The target is an ABC-F family ATP-binding cassette domain-containing protein from Arachidicoccus ginsenosidivorans.

Target sequence: MDPHGSYKWQKRATVGELLTTTNRIFELDQDYQIIQNQLSVRQQVDLYKHPSMLSHEVGILLTRFLFTPDDWDKPCATLSGGERMRLALCCLSLQKEAIDILILDEPTNNLDLENLIILTEVIADYKGTILVCSHDSLFLQQIGIDKALLIGEGGKLTPF

Starting minibinder: MEREEFFARAEAIVARIFGTGNNLRPTLRRYLKVDEDGRALLAIRLRVTDLDTGDTDEAVREFELDGPATEEHLKAVARLAFGLKRILIRRAAQ

The two are predicted to dock like this:
């Protein structure tokens, strides 16, 4: 029996298990799997926005994440990796109060300047629990991570 | 990129990171220096004034002048700004 409901995290659990009592989890993986490739950019945001959010407010939000009006009807399948990241962060920004656990997998790896700034801004405003795997110690300091585990030889976890 | 373009973009990044929704006001300055080994360095100084208290704080990042400025140099400026901003926001919340 799976004590964590239907939640499975195959890649992050290769050396262990995530034990949790909540399913209010938002994950930013390397492939941005929350992005549904058949949806347009606007349709993807509509999945995460509050129903009372007005159409012009969605447009303002998309512009802040560097999606121009010409981008809004594009299928998500056509987005670059950087664009997929910005869209995922846009969705996260809409859901911050609804999320108990935010999971980040090497979020600054191969990240261009604009996405680094946007990522750091969005994560700095999040107040819940963050589980992050990263080699970027400056980023970890910038988002206020206060506990660390080092994964050593053989997958051993030690305090860091 | 040329050093003038680099500095203009660095100023824009710092302005964006601090924004206008708080009382922290950043000023970015550049200067050239030579270290004790004779190497030429570009120093970027970020000074932040807290309009509520009048206090100023600063941080500096130095770059070797061994080629054109790059996006990695701009990332270093962004990280400098985020680091100083976080310190100042936490201090103000105490």
């Amino acid at each position: 029996m799976d004590p964590h409901g239907s939640y499975k995290w195959q890649k992050r659990a290769t050396v262990g298990e995530l034990l949790t009592t909540t399913n209010r989890i938002f994950e930013l993986d390397q492939d941005y799997q929350i992005i549904q490739n058949q949806l347009s950019v606007r349709q993807q945001v509509d999945l995460y926005k509050h129903p009372s959010m007005l159409s012009h407010e969605v447009g303002i939000l998309l512009t802040r994440f560097l999606f121009t009006p010409d981008d809004w009807d594009k299928p998500c399948a056509t987005l670059s990796g950087g664009e997929r990241m910005r869209l995922a962060l846009c969705c996260l920004s809409l859901q911050k109060e609804a999320i108990d656990i935010l999971i980040l997998d090497e979020p600054t790896n191969n990240l261009d300047l604009e996405n680094l700034i946007i990522l750091t801004e969005v994560i700095a405003d999040y107040k819940g629990t963050i589980l992050v795997c990263s080699h970027d110690s400056l980023f970890l300091q910038q988002i206020g991570i206060d506990k660390a585990l080092l994964i050593g030889e053989g997958g051993k976890l030690t305090p860091f | 990129m040329e050093r003038e373009e680099f500095f203009a973009r660095a100023e824009a990044i710092v302005a964006r990171i601090f924004g206008t929704g708080n009382n922290l006001r950043p000023t970015l300055r550049r200067y050239l220096k030579v270290d004790e080994d004779g190497r030429a360095l570009l120093a970027i100084r970020l000074r932040v004034t807290d309009l509520d208290t009048g206090d100023t704080d600063e941080a500096v990042r130095e770059f070797e002048l061994d080629g054109p400025a790059t996006e990695e140099h701009l990332k270093a400026v962004a990280r400098l700004a985020f680091g100083l901003k976080r310190i100042l926001i936490r201090r103000a919340a105490q």

Every structure and outcome here is a computed prediction, with nothing measured.

## Step 1: L32R, K75L, F82L

Swapping in L32R, K75L and F82L lowers computed binding. In the starting binder, L32 lies off the interface on strand 1. On helix 2, K75 hydrogen-bonds to the backbone of target L111, and F82 covers target I117, T120, E121 and Q142. The variant cannot be placed reliably, perhaps because the leucines supply neither the amine nor the broad ring. The start remains the baseline.

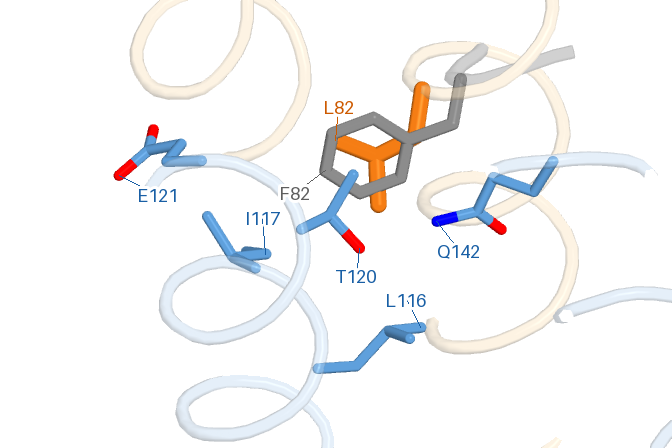
F82L near target L116, I117, T120, E121 and Q142, with the old side chain gray, the new one orange and target residues blue. Each close-up shows one of several predicted models, with close polar atoms joined by dashes; the text follows the consensus of the predictions, so the two can differ.

## Step 2: R16A, A78K, R79K

Together, R16A, A78K and R79K are predicted to be severely damaging. Binder R16, on helix 1, forms salt bridges with target E114 and E121, while R79 pairs with target D136. Alanine cannot make such bridges, and lysine at 78 may push a charge toward target L113 and I117. No dependable complex emerges to distinguish these explanations.

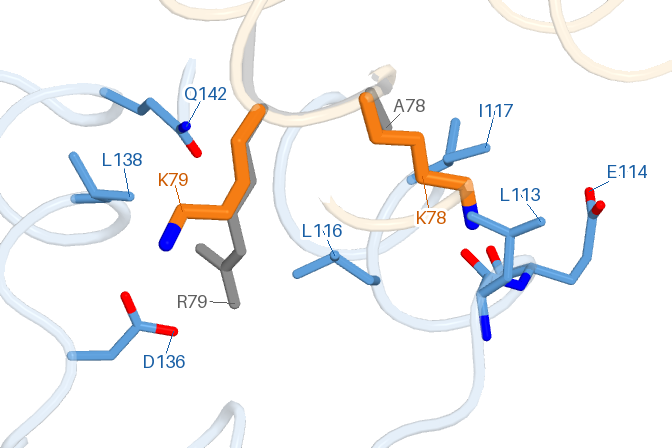
R79K and A78K, overlaid on the baseline pose, near target L113, I117, D136 and Q142.

## Step 3: D50N, G83Y, I89R

D50N, G83Y and I89R are predicted to be tolerated but bring no real gain, so the baseline stays. The tyrosine reaches from helix 2 to target Q141, where glycine only grazed the neighboring Q142. Binder positions 50 and 89 make no lasting contact before or after.

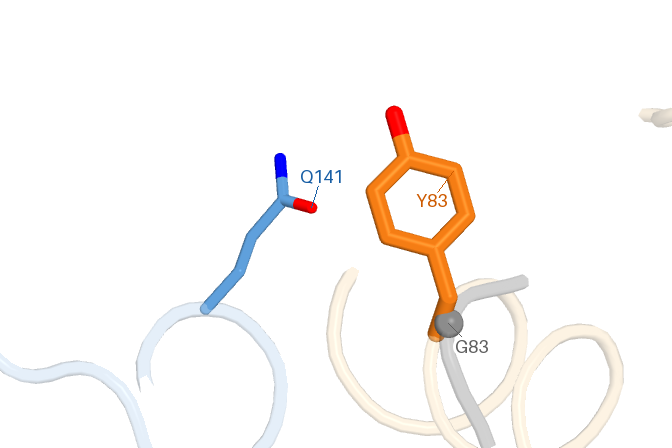
G83Y beside target Q141.

## Step 4: L74Y, K75M, R86H

With L74Y, K75M and R86H, computed binding is essentially unchanged, and the swaps are dropped. Y74 mostly loses leucine's contact with target L113. M75 preserves the packing but lacks lysine's hydrogen bond, while H86 gains one to the backbone of target Q142. Binder R16 also loses its bridge to target E121. Gains and losses may roughly cancel.

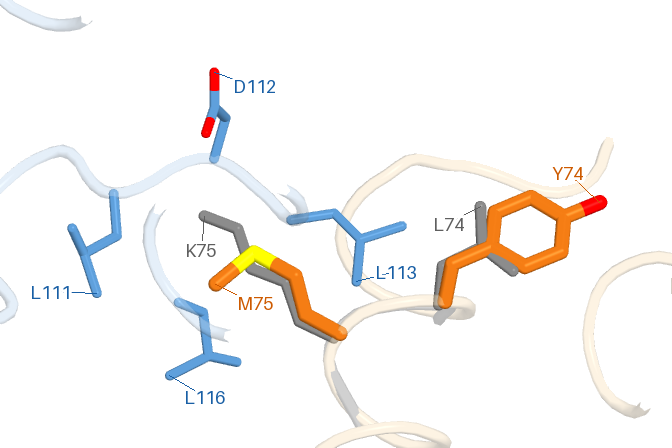
K75M and L74Y with target L111, D112, L113 and L116.

## Step 5: R16Y

R16Y underperforms badly in silico. Tyrosine cannot reproduce arginine's salt bridges to target E114 and E121, and no convincing binding mode is found. In this background, the binder seems to depend on those charge pairs.

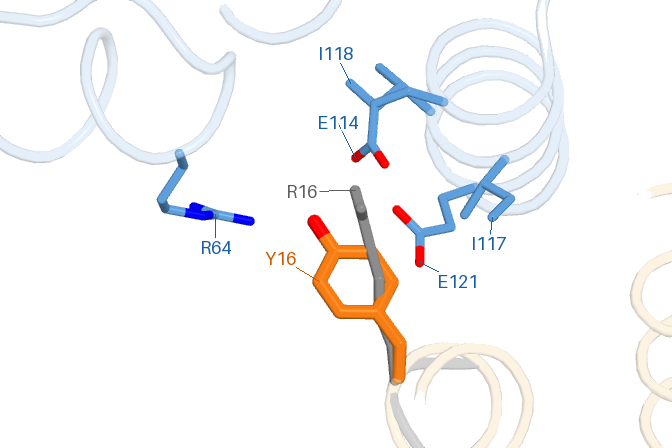
R16Y, overlaid on the baseline pose, near target R64, E114, I117, I118 and E121.

## Step 6: K75E

K75E is computed to be strongly unfavorable. Glutamate cannot donate lysine's hydrogen bond to the backbone of target L111, and it would put a negative charge beside target D112. That repulsion plausibly contributes to the variant having no settled placement.

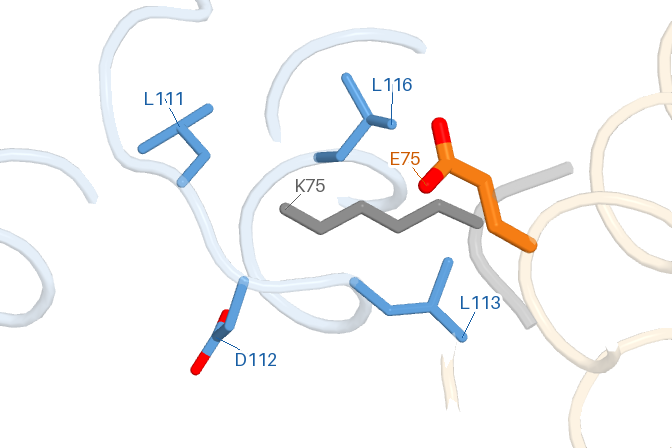
K75E with target L111, D112, L113 and L116.

## Step 7: I13F

Computed binding goes down with I13F. The helix 1 isoleucine rests against target L113 and I117, and a larger ring may not fit this arrangement. That is tentative, since the variant's position on the target is uncertain.

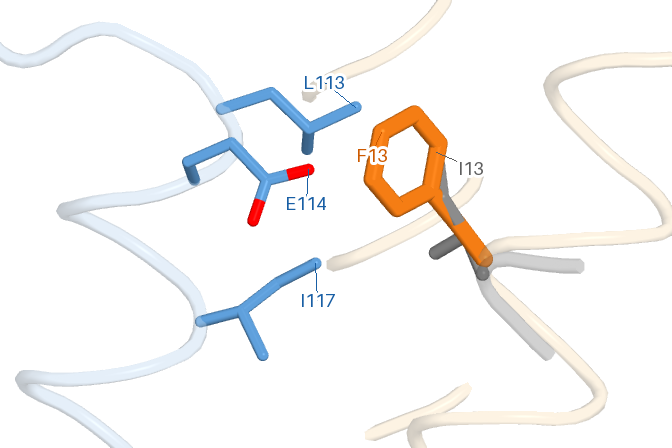
I13F near target L113, E114 and I117.

## Step 8: R16Y, K75R, R79A

The combination of R16Y, K75R and R79A outperforms the start in silico and becomes the baseline. R75 takes over the salt bridge to target D136 from R79 and lies along target L113, L116 and L138, while A79 touches only target Q142. Y16 makes a backbone hydrogen bond to target R64 and contacts target I117, I118 and E121.

Elsewhere, binder K85 now pairs with target E121, I17 meets target I117, and R86 hydrogen-bonds to the backbone of target Q142. Binder I13 leaves target L113. Since R16Y alone was very unfavorable, the helix 2 swaps probably permit a rearranged interface that suits tyrosine, though no single swap can take the credit.

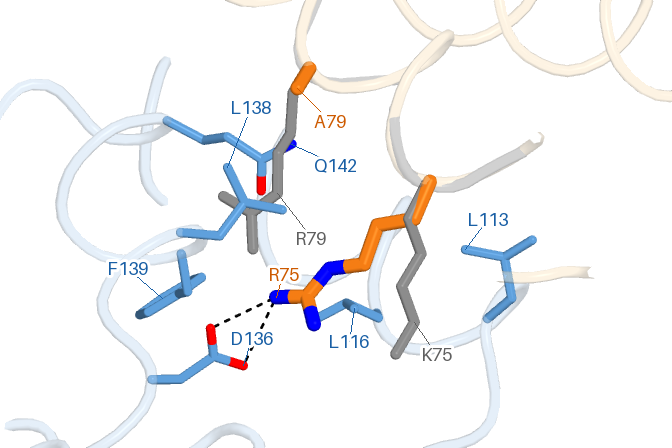
K75R and R79A, with the old binder overlaid on the new pose, near target L116, D136, L138 and Q142.

## Step 9: A78P, K85R, I89L

A78P, K85R and I89L are predicted to destabilize the complex greatly. P78 touches target I117, R85 retains the bridge to target E121, and L89 stays off the interface. However, binder Y16 loses target E121, E71 loses target L113, and R75 loses target L138. Proline distorting helix 2 is a likely cause, though it is not tested alone.

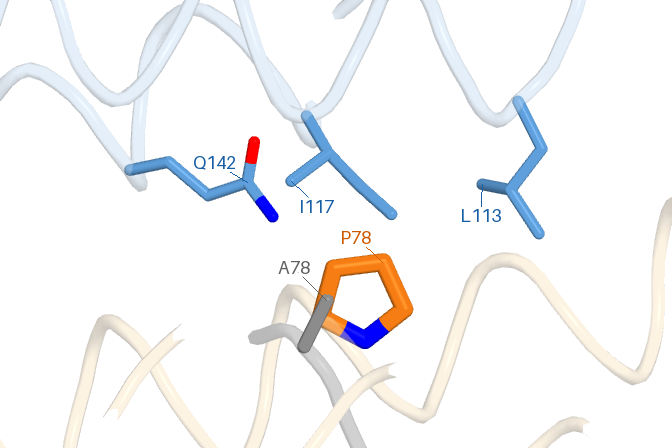
A78P near target L113, I117 and Q142.

## Step 10: I13F

Tried on the current baseline, I13F is computed to be favorable and is kept. Isoleucine here reaches only target I117, whereas phenylalanine spans target L113, E114 and I117. The same swap hurt in step 7, so the rearrangement in step 8 apparently left room for a ring.

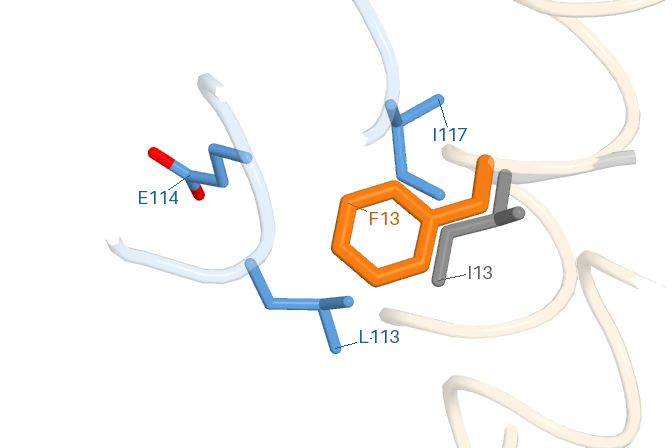
I13F with target L113, E114 and I117.

## Step 11: Y16E, G19H, F82L

Computed binding drops sharply with Y16E, G19H and F82L. Glutamate would replace a ring lying against target I118 and E121 with a charge that repels the latter. Histidine adds bulk to a loop near target R64, and leucine shrinks a broad helix 2 contact. Without a reliable model of the complex, any of these could be responsible.

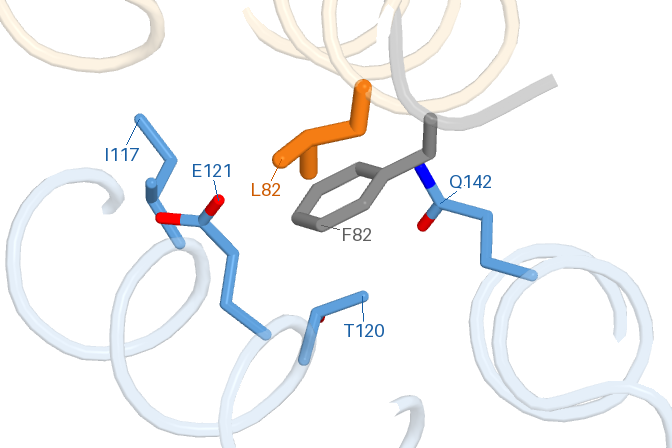
F82L near target I117, T120, E121 and Q142.

## Step 12: E71Y

E71Y is predicted to be highly damaging. At this helix 2 position, both glutamate and tyrosine lean on target L113, so the contacts do not explain the loss.

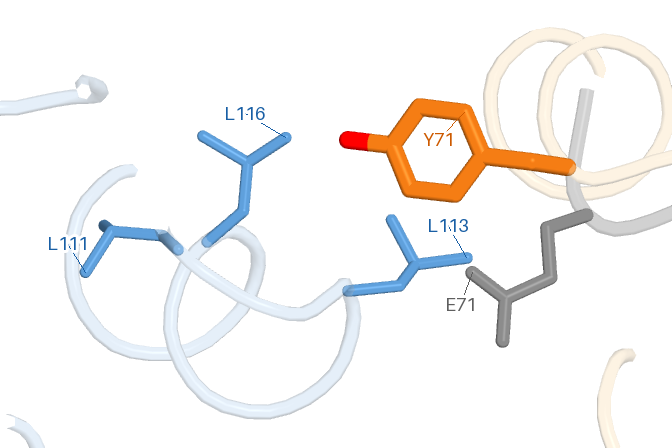
E71Y with target L111, L113 and L116.

## Step 13: A12R

A12R is predicted to be advantageous and joins the baseline. Neither residue at this helix 1 position contacts the target consistently, leaving the gain without a direct structural explanation.

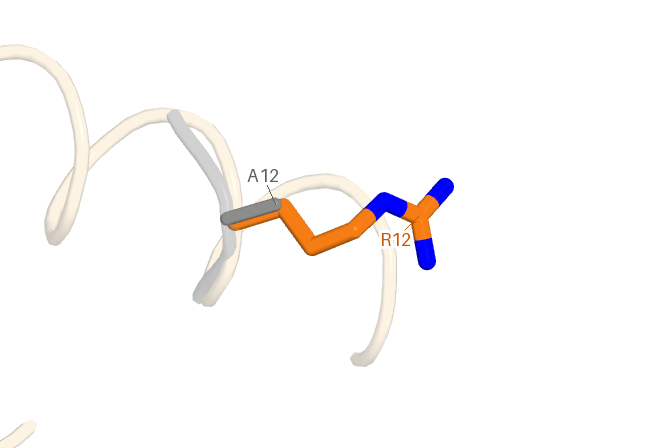
A12R, with no target residue close enough to draw.

## Step 14: I17P, A79Q, R86V

The set I17P, A79Q and R86V underperforms by a wide margin in silico. In the baseline, I17 touches target I117, A79 now touches target L138, and R86 hydrogen-bonds to the backbone of target Q142. Proline could disrupt helix 1, glutamine could crowd its site, and valine's side chain cannot hydrogen-bond. The variant has no trustworthy placement to check these ideas against.

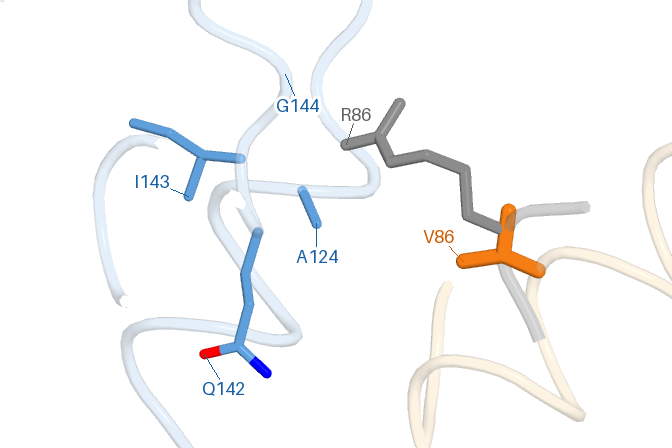
R86V near target A124, Q142, I143 and G144.

## Step 15: R75A

R75A is predicted to destabilize the complex severely. Alanine only brushes target L113, giving up the salt bridge to target D136 and the packing on target L116 and L138. Binder R9 also loses its bridge to target E114, and F82 and R86 lose interactions with target Q142, suggesting that R75 helps seat the whole binder.

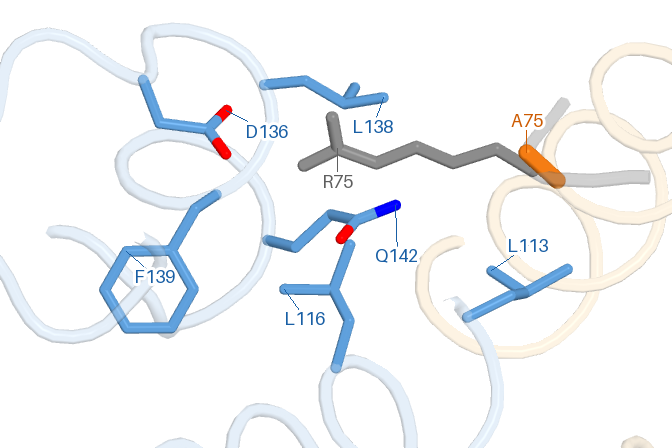
R75A with target L113, L116, D136 and L138.

## Step 16: Y16K

Y16K is computed to be very unfavorable. Lysine might have paired with target E114 or E121, as arginine once did, but no clear binding mode results. The rearranged interface appears to prefer a ring spread across target R64, I117, I118 and E121.

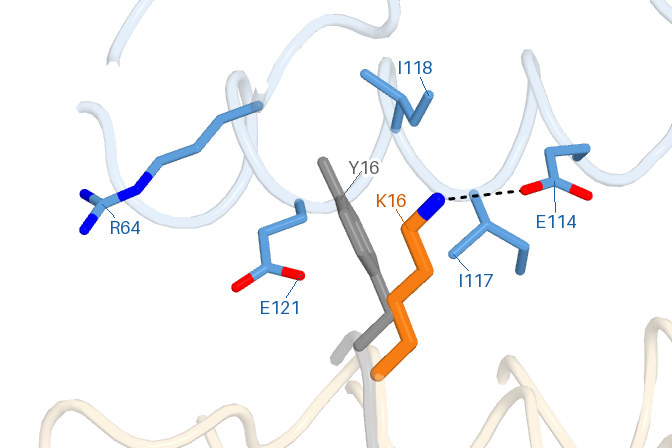
Y16K near target R64, E114, I117, I118 and E121.

## Step 17: L32R, D50N, G83Y

With L32R, D50N and G83Y, computed binding goes up, and all three are kept. None holds a steady contact with the target, although binder loop residue T20 newly rests on target R64. The benefit may be indirect and cannot be assigned to one swap.

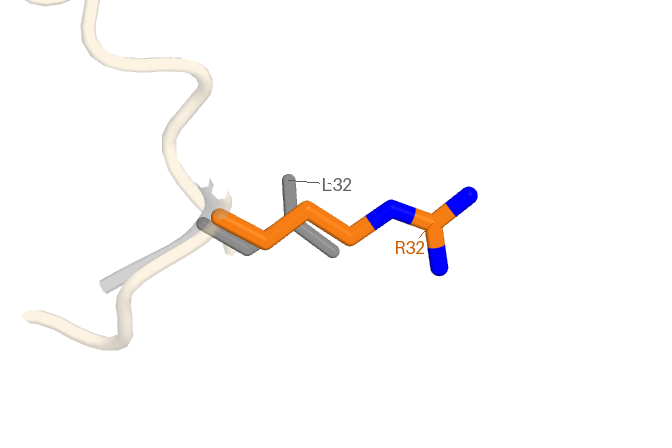
L32R, with no target residue near enough to show.

## What the predictions favor

The step 17 design is the best overall and far outperforms the start in silico. It carries A12R, I13F, R16Y, L32R, D50N, K75R, R79A and G83Y.

Final minibinder: MEREEFFARAERFVAYIFGTGNNLRPTLRRYRKVDEDGRALLAIRLRVTNLDTGDTDEAVREFELDGPATEEHLRAVAALAFYLKRILIRRAAQ

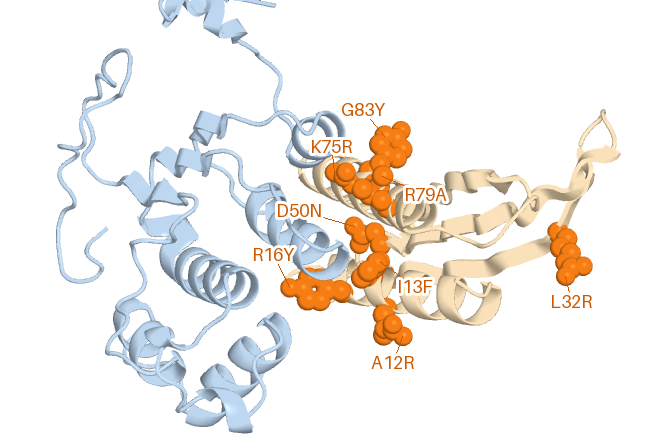
The final complex, with the target pale blue, the binder pale orange and side chains that differ from the start as orange spheres.

The predictions favor covering the target's hydrophobic L113 and I117 with nonpolar side chains, here binder F13, I17, L74 and F82. Around that patch, positive residues meet the target's acids: R9 with target E114, K85 with target E121, and R75 with target D136. R75 also supplies a long side chain for packing, and binder R86 hydrogen-bonds to the backbone of target Q141. Aromatic rings at binder positions 13 and 16 are favored only in designs that also carry R75 and A79.

The predictions argue against an acidic or very small residue at binder position 75, tyrosine at 71, and lysine in place of Y16. Helix prolines and F82L also look risky, although they appear only alongside other swaps.